# Mutations in an antibody Fv modelled against a DUF6968 protein

The starting design is an antibody Fv that sits against a DUF6968 domain-containing protein from Oxalobacteraceae, making contact through both its heavy and light chains. All structures here are computed, and each outcome reflects a prediction about the interface, with no affinity measured.

Target sequence: MKIENPTIIATEEIIWLREDGDEILIQANVGKPYEQVGAWACPAALIGVDGRYPDIVGGSSMQALHLAIRLIRQRLEHLIDAGEVLLYRNDRNCRWDLDSLNTSFGLG

Starting design: VH: QVQLQQSGPELVKPGASVKISCKASGYTFTSYDMNWVKQRPGQGLEWIGRINPNSGRTNYSEKFKGKATLTADKSSSTAYMHLSSLTSVDSAVYFCAREYYDDDDSPGMDYWGQGTSVTVSS VL: DILLTQSPAILSVSPGERVSLSCRASQSIEFFLHWYQQRTNGSPRPLIKYATELVSGIPSRFSGSGSGTDFTLNINSVESEDIADYFCQQRYSRTYTFGAGTKLELK

The prefixes H: and L: mark heavy- and light-chain residues, and residues without a prefix belong to the target. Numbering runs sequentially along each chain and follows no antibody convention.

In the starting model, L:F31, L:F32 and L:Y50 gather around Y53, reaching between them to P54, I56, L71 and R75. L:Y50 also hydrogen-bonds to the D50 backbone, and the L:Y92 backbone bonds to R75. H:D105 and L:E53 form salt bridges with K2, while H:D103 rests on I47. In CDR-H2, H:S55 meets D22 and H:R57 meets R18. L:R94 lies on W16, also near R18.

Each trial mutates the parent sequence, meaning the best design so far, and is compared with it.

## Trial 1: H:N54 to Y, L:F32 to Y and L:E53 to Y

The heavy chain changes from N to Y at position 54, which has no stable target contact. The light chain changes from F to Y at position 32 and from E to Y at position 53. L:F32 lies against Y53, L71 and R75, while L:E53 pairs with K2 and touches P54.

The result is a large predicted loss, and the parent sequence stays. The variant cannot be placed reliably on the target. Removing the charge that faces K2, or adding a hydroxyl to the closely packed L:F32 ring, could be responsible.

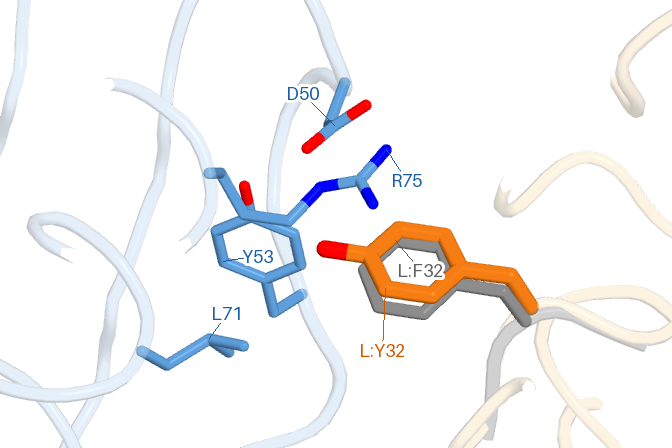
F to Y at light-chain position 32, overlaid on the parent's pose near D50, Y53, L71 and R75, with the old side chain gray, the new one orange and target residues blue. Dashes in these pictures mark polar contacts in a single prediction; only those that persist from model to model count as bonds in the text.

## Trial 2: H:R57 to Q

The only mutation is R to Q at heavy-chain position 57, where the arginine presses against the equally positive R18.

This is predicted to improve binding, and the variant becomes the parent sequence. H:Q57 still lies against R18 and now hydrogen-bonds to it. A neutral amide can accept a bond from arginine, so the mutation probably turns a repulsion into an attraction.

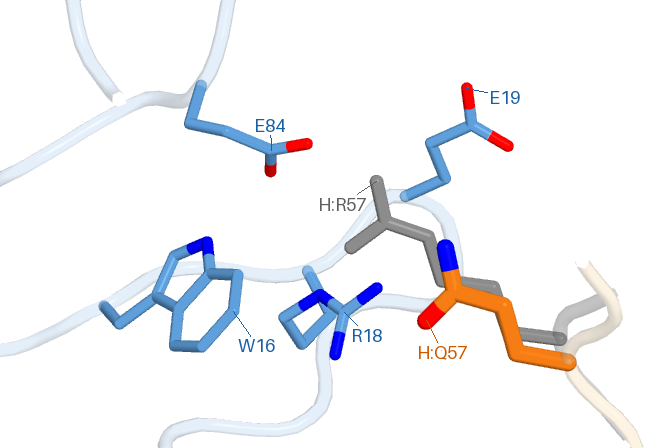
R to Q at heavy-chain position 57, with W16, R18, E19 and E84.

## Trial 3: H:D103 to S, H:D105 to S and L:F31 to Y

Mutations from D to S at heavy-chain positions 103 and 105 accompany F to Y at light-chain position 31. H:D103 touches I47, and H:D105 has its salt bridge with K2 and a backbone-to-backbone hydrogen bond with R52. L:F31 contacts Y53, P54, I56 and L71.

The variant ranks far lower and is discarded. Its position on the target is uncertain, so any explanation is tentative. Serine cannot replace the charge opposite K2, and a hydroxyl may be unwelcome on the largely nonpolar surface beneath L:F31.

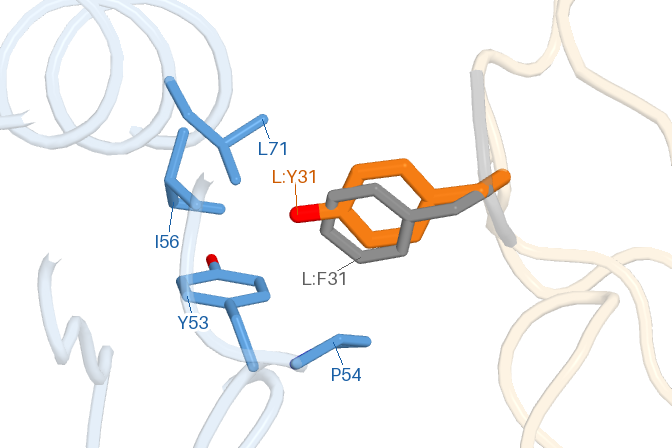
F to Y at light-chain position 31, with Y53, P54, I56 and L71.

## Trial 4: H:D105 to S, H:P107 to T and L:E30 to D

This trial combines D to S at position 105 and P to T at position 107 in the heavy chain with E to D at position 30 in the light chain. H:D105 engages K2 and R52, H:P107 rests on D50, and L:E30 hydrogen-bonds to Q74.

A predicted loss follows, leaving the parent sequence unchanged. H:S105 only grazes K2, H:T107 hardly meets D50, and the shorter L:D30 merely brushes L71 and Q74. The unmutated H:S106 also loses its hydrogen bonds to K2 and the R52 backbone. Removing both the charge and the rigid proline plausibly loosens this stretch of CDR-H3.

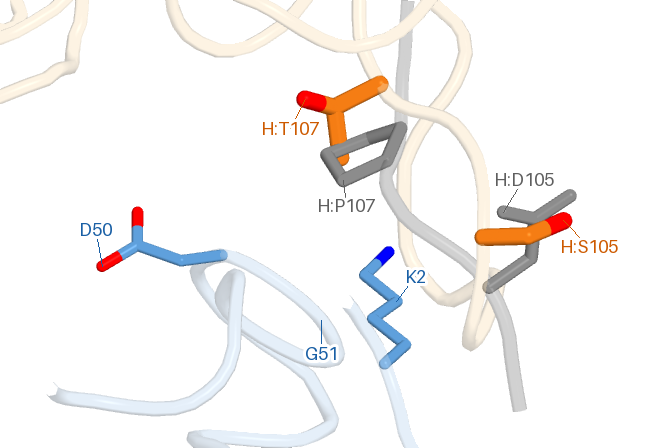
D to S at heavy-chain position 105 and P to T at position 107, with K2, D50 and G51.

## Trial 5: H:D103 to L, H:D105 to E and L:F32 to I

The heavy chain takes D to L at position 103, beside I47, and D to E at position 105, beside K2 and R52. The light chain takes F to I at position 32, where the ring contacts D50, Y53, L71 and R75.

Together these are predicted to impair binding severely, and none is kept. No dependable model of the complex emerges. Glutamate retains the charge but lengthens its reach, and branched isoleucine lacks a flat aromatic face. Either could spoil the fit, as could the leucine.

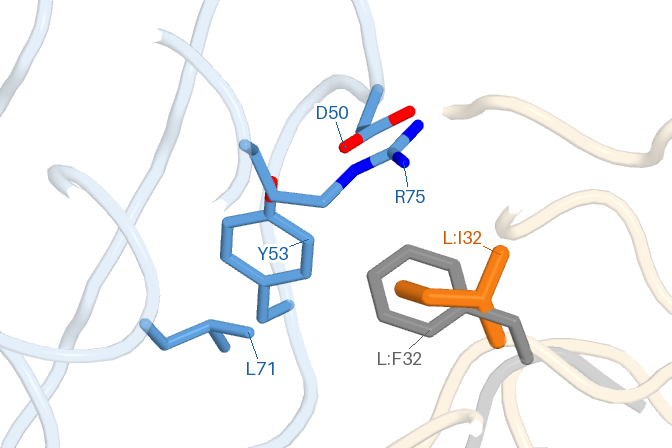
F to I at light-chain position 32, with D50, Y53, L71 and R75.

## Trial 6: H:N54 to F, H:Y101 to K and H:P107 to V

The mutations, all in the heavy chain, are N to F at position 54, Y to K at position 101 and P to V at position 107. H:N54 and H:Y101 make marginal contact with D22 and V49 respectively, whereas H:P107 sits against D50.

The variant ranks lower and is dropped. H:F54 remains marginal at D22, H:K101 brushes G48, and H:V107 has no lasting contact. The H:D105 salt bridge and the H:S106 hydrogen bonds disappear too. The resemblance to trial 4 suggests that proline shapes the loop for these interactions, although neither trial isolates it.

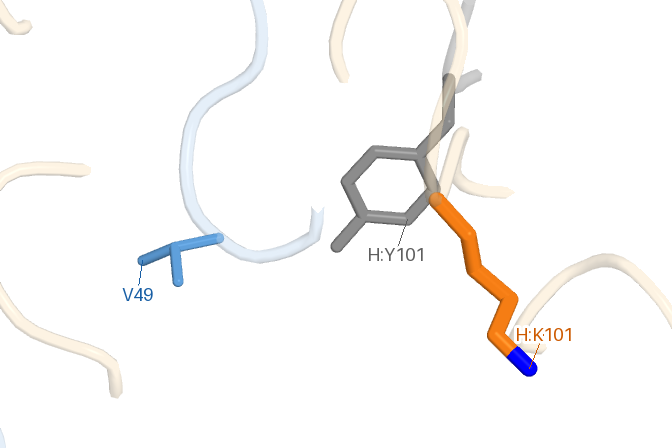
Y to K at heavy-chain position 101, with V49.

## Trial 7: H:D104 to E, L:F32 to D and L:Y50 to D

Here D to E at heavy-chain position 104 joins F to D at light-chain position 32 and Y to D at light-chain position 50. H:D104 skims K2 and R52. Both aromatic residues contact D50 and Y53, with L:F32 extending to L71 and R75, and L:Y50 to P54.

Predicted binding suffers a large loss, so the parent sequence stands. The variant has no trustworthy placement. Small, charged aspartates probably forfeit the packing around Y53, and they may also be repelled by D50.

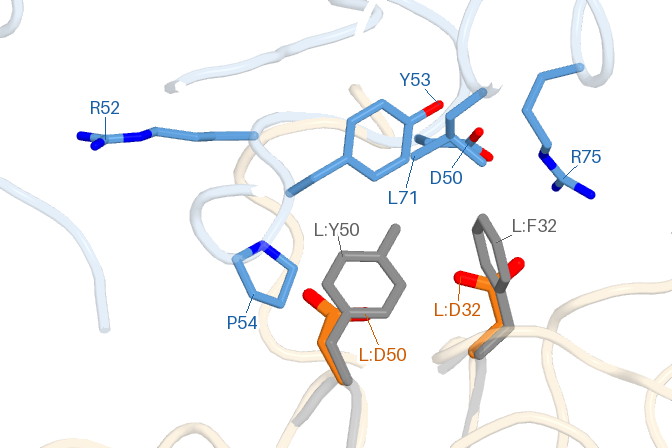
F to D at light-chain position 32 and Y to D at position 50, overlaid on the parent's pose near D50, R52, Y53, P54, L71 and R75.

## Trial 8: H:Y101 to V

Y to V at heavy-chain position 101 replaces a ring that only just reaches V49.

The ranking is essentially unchanged, and the mutation is not adopted. H:V101 lightly touches I47, while H:S55 gains packing and a hydrogen bond at D22. In this setting, neither side chain at position 101 seems to contribute much.

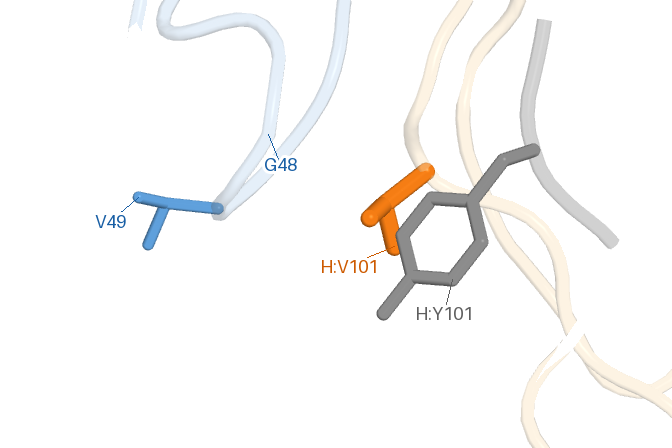
Y to V at heavy-chain position 101, with G48 and V49.

## Trial 9: H:D104 to N

D to N at heavy-chain position 104 neutralizes a residue at the fringe of K2 and R52.

The mutation is predicted to impair binding and is set aside. H:N104 makes the same faint contacts, but the neighboring H:D105 loses its salt bridge with K2. The cost may therefore be indirect, through a shift in the loop as it sits in this parent sequence.

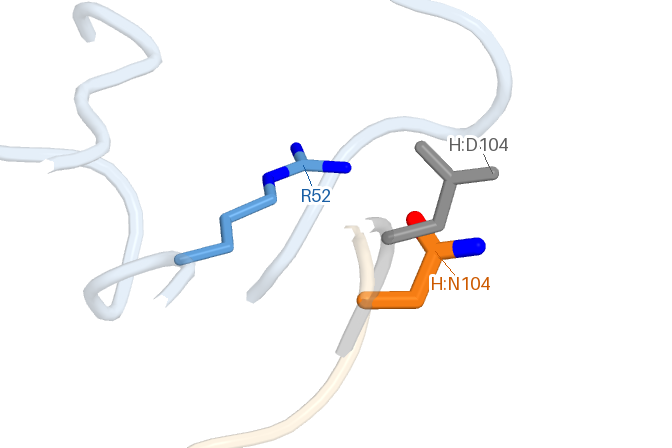
D to N at heavy-chain position 104, with the target's R52.

## Trial 10: H:S31 to D

S to D at heavy-chain position 31 alters a CDR-H1 residue with no consistent target contact.

The variant ranks about level with the parent sequence, which is retained. H:D31 also stays clear of the target, so its charge presumably finds no partner. H:S55 again engages D22, without an evident benefit.

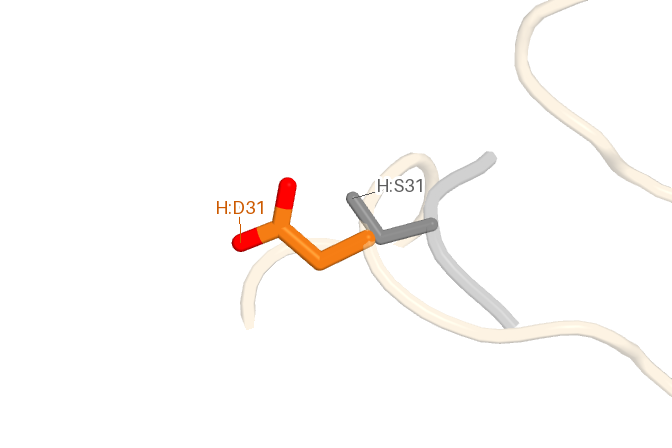
S to D at heavy-chain position 31, with no target residue close enough to be drawn.

## Trial 11: H:N52 to R, H:Q57 to S and H:D104 to N

The heavy chain receives N to R at position 52, Q to S at position 57 and D to N at position 104. H:N52 has no persistent contact, H:Q57 lies against R18 and bonds to it, and H:D104 skims K2 and R52.

The combination gives a predicted gain and becomes the parent sequence. The long H:R52 side chain reaches I24, H:S57 preserves a hydrogen bond to R18, and H:N104 has no regular contact. In the light chain, L:R91 gains a salt bridge with D50 and L:R94 meets L79, suggesting that the Fv settles slightly differently. Since H:N104 alone ranks lower, the CDR-H2 mutations are the likelier source of the gain, though its own effect may differ in their company.

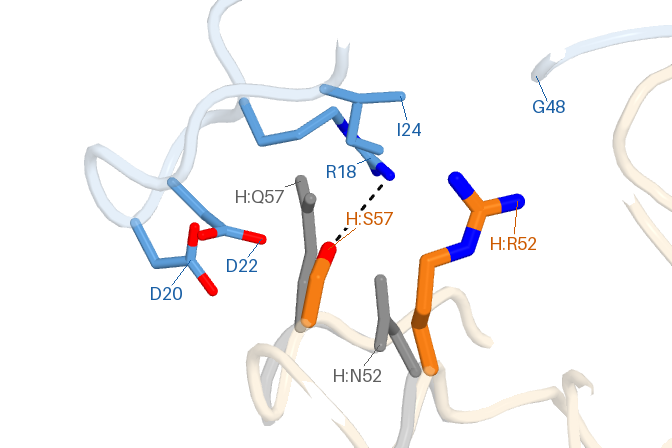
Q to S at heavy-chain position 57 and N to R at position 52, with the old binder overlaid on the new pose near R18, D20, D22, I24 and G48.

## Trial 12: H:Y101 to V

Y to V at heavy-chain position 101 is now made in the new parent sequence, where the tyrosine grazes I47 and G48.

This time the variant ranks lower, and tyrosine stays. H:V101 brushes the stretch from I47 to G51 without settling on it. These contacts do not explain the loss, but the contrast with trial 8 suggests that the mutation's effect depends on its surroundings.

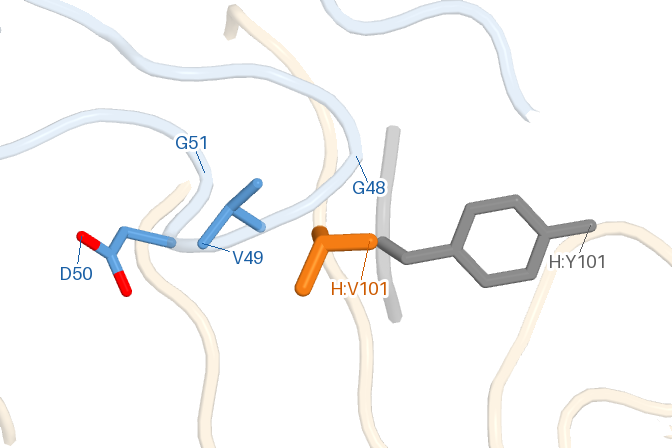
Y to V at heavy-chain position 101, with G48, V49, D50 and G51.

## Trial 13: H:N59 to L, H:D103 to E and L:Y50 to F

The heavy-chain mutations are N to L at position 59 and D to E at position 103, and the light-chain mutation is Y to F at position 50. H:N59 hydrogen-bonds to R18, and H:D103 rests on I47. L:Y50 bonds to the D50 backbone while covering Y53 and P54.

There is a large predicted loss, and the variant is rejected. L:F50 keeps the ring contacts but, lacking a hydroxyl, loses the hydrogen bond. H:L59 scarcely meets R18, H:S57 also loses its bond to R18, and H:E103 makes only glancing contacts. The simultaneous loss of polar interactions on both chains is the likely cause.

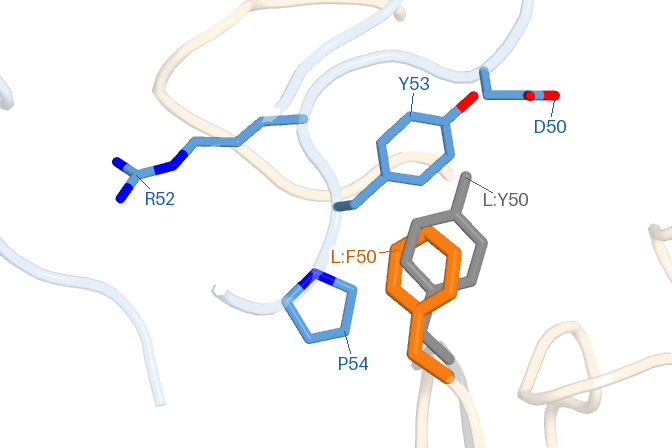
Y to F at light-chain position 50, with D50, R52, Y53 and P54.

## Trial 14: H:Y101 to V, H:D102 to Y and H:G108 to S

CDR-H3 changes from Y to V at position 101, D to Y at position 102 and G to S at position 108. H:Y101 lightly touches I47 and G48, H:D102 lightly touches I47 and G51, and H:G108 has no stable contact.

The variant ranks far higher and becomes the parent sequence. H:V101 and H:Y102 both lie against G48, and H:V101 forms a backbone-to-backbone hydrogen bond with it. H:S108 remains off the target. H:R52 gains a salt bridge with D22 and H:N104 settles on the target's R52, while the contacts of H:D103 with I47 and L:R94 with L79 are lost.

Glycine has no side chain, so G48 leaves its backbone open to close approach. Valine alone does not help in trials 8 and 12, which suggests that the accompanying mutations reshape the loop to exploit this surface.

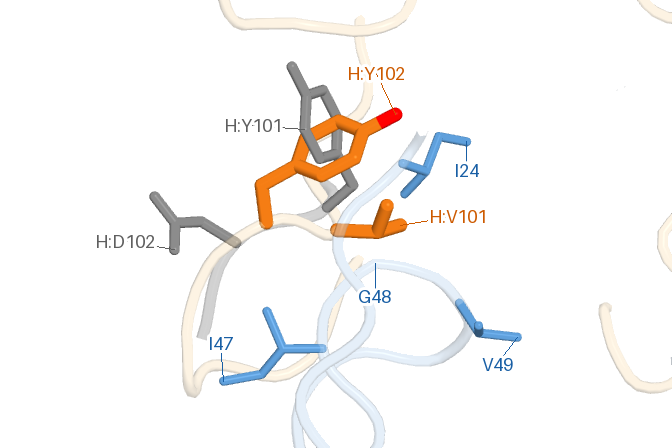
Y to V at heavy-chain position 101 and D to Y at position 102, with I24, I47, G48 and V49.

## Trial 15: H:S57 to T, L:Y92 to F and L:R94 to W

S to T at heavy-chain position 57 accompanies Y to F at light-chain position 92 and R to W at light-chain position 94. H:S57 hydrogen-bonds to R18 and D20 and touches D22. L:Y92 rests on H78 and bonds through its backbone to R75, while L:R94 lies on W16 near the positive R18.

These mutations are predicted to impair binding and are not carried forward. L:F92 preserves its contacts. H:T57 keeps the D20 bond but lies against R18 without bonding to it. L:W94 leaves W16 for V49, R75, H78 and L79, and hydrogen-bonds to D50. The lost R18 bond and W16 packing may outweigh these additions, but the contacts alone do not settle the matter.

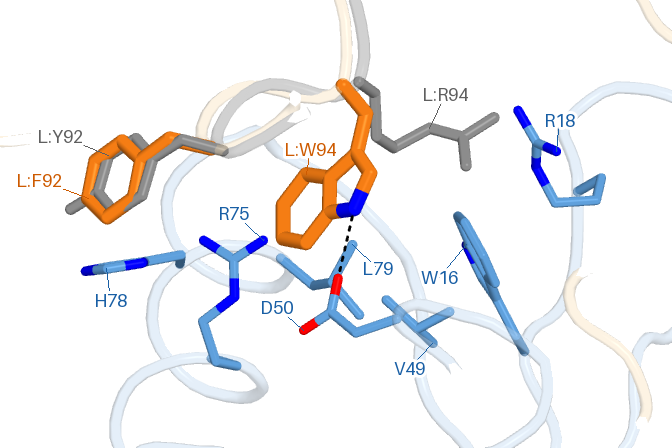
R to W at light-chain position 94 and Y to F at position 92, with W16, R18, V49, D50, R75, H78 and L79.

## The resulting design

The best design is the variant from trial 14, which ranks far higher than the start and has a confidently predicted interface. It carries H:R52, H:S57, H:V101, H:Y102, H:N104 and H:S108, with the light chain unchanged.

Final design: VH: QVQLQQSGPELVKPGASVKISCKASGYTFTSYDMNWVKQRPGQGLEWIGRIRPNSGSTNYSEKFKGKATLTADKSSSTAYMHLSSLTSVDSAVYFCAREYVYDNDSPSMDYWGQGTSVTVSS VL: DILLTQSPAILSVSPGERVSLSCRASQSIEFFLHWYQQRTNGSPRPLIKYATELVSGIPSRFSGSGSGTDFTLNINSVESEDIADYFCQQRYSRTYTFGAGTKLELK

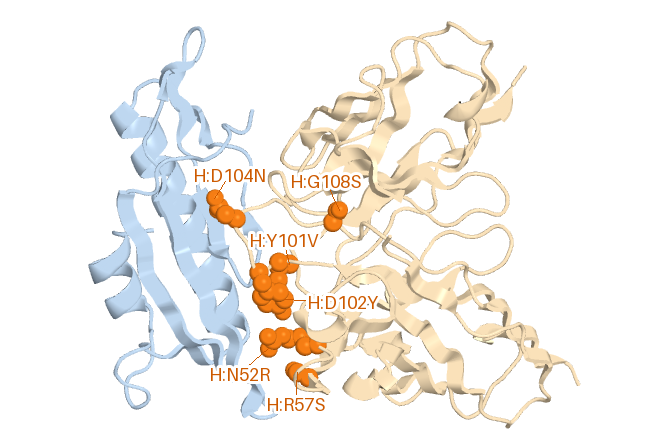
The whole final complex, with the target pale blue, the binder pale orange and side chains that differ from the start shown as orange spheres.

## What the target wants from a binder

The predictions favor an aromatic cluster around Y53, P54 and L71, supplied by L:F31, L:F32 and L:Y50, with the tyrosine hydroxyl bonding to the D50 backbone. Every variant that alters this cluster ranks far lower, although each carries other mutations as well.

They also favor complementary charges: H:D105 and L:E53 at K2, H:R52 at D22, and L:R91 at D50. Beside R18, neutral hydrogen-bonding residues such as H:S57 and H:N59 suit the surface. L:Y92 and L:R94 complete this side of the interface against H78 and W16.

In CDR-H3, the favored arrangement places H:V101 and H:Y102 against G48, introduced together with H:S108. It retains H:S106 and H:P107, which appear to hold the loop along K2, D50 and R52.

The predictions argue against arginine at H:57, disturbing the aromatic cluster, and stripping away the partners of K2 or R18. They also caution against judging a CDR-H3 mutation in only one setting, since H:V101 and H:N104 each rank lower alone in one parent sequence, yet both belong to the best design.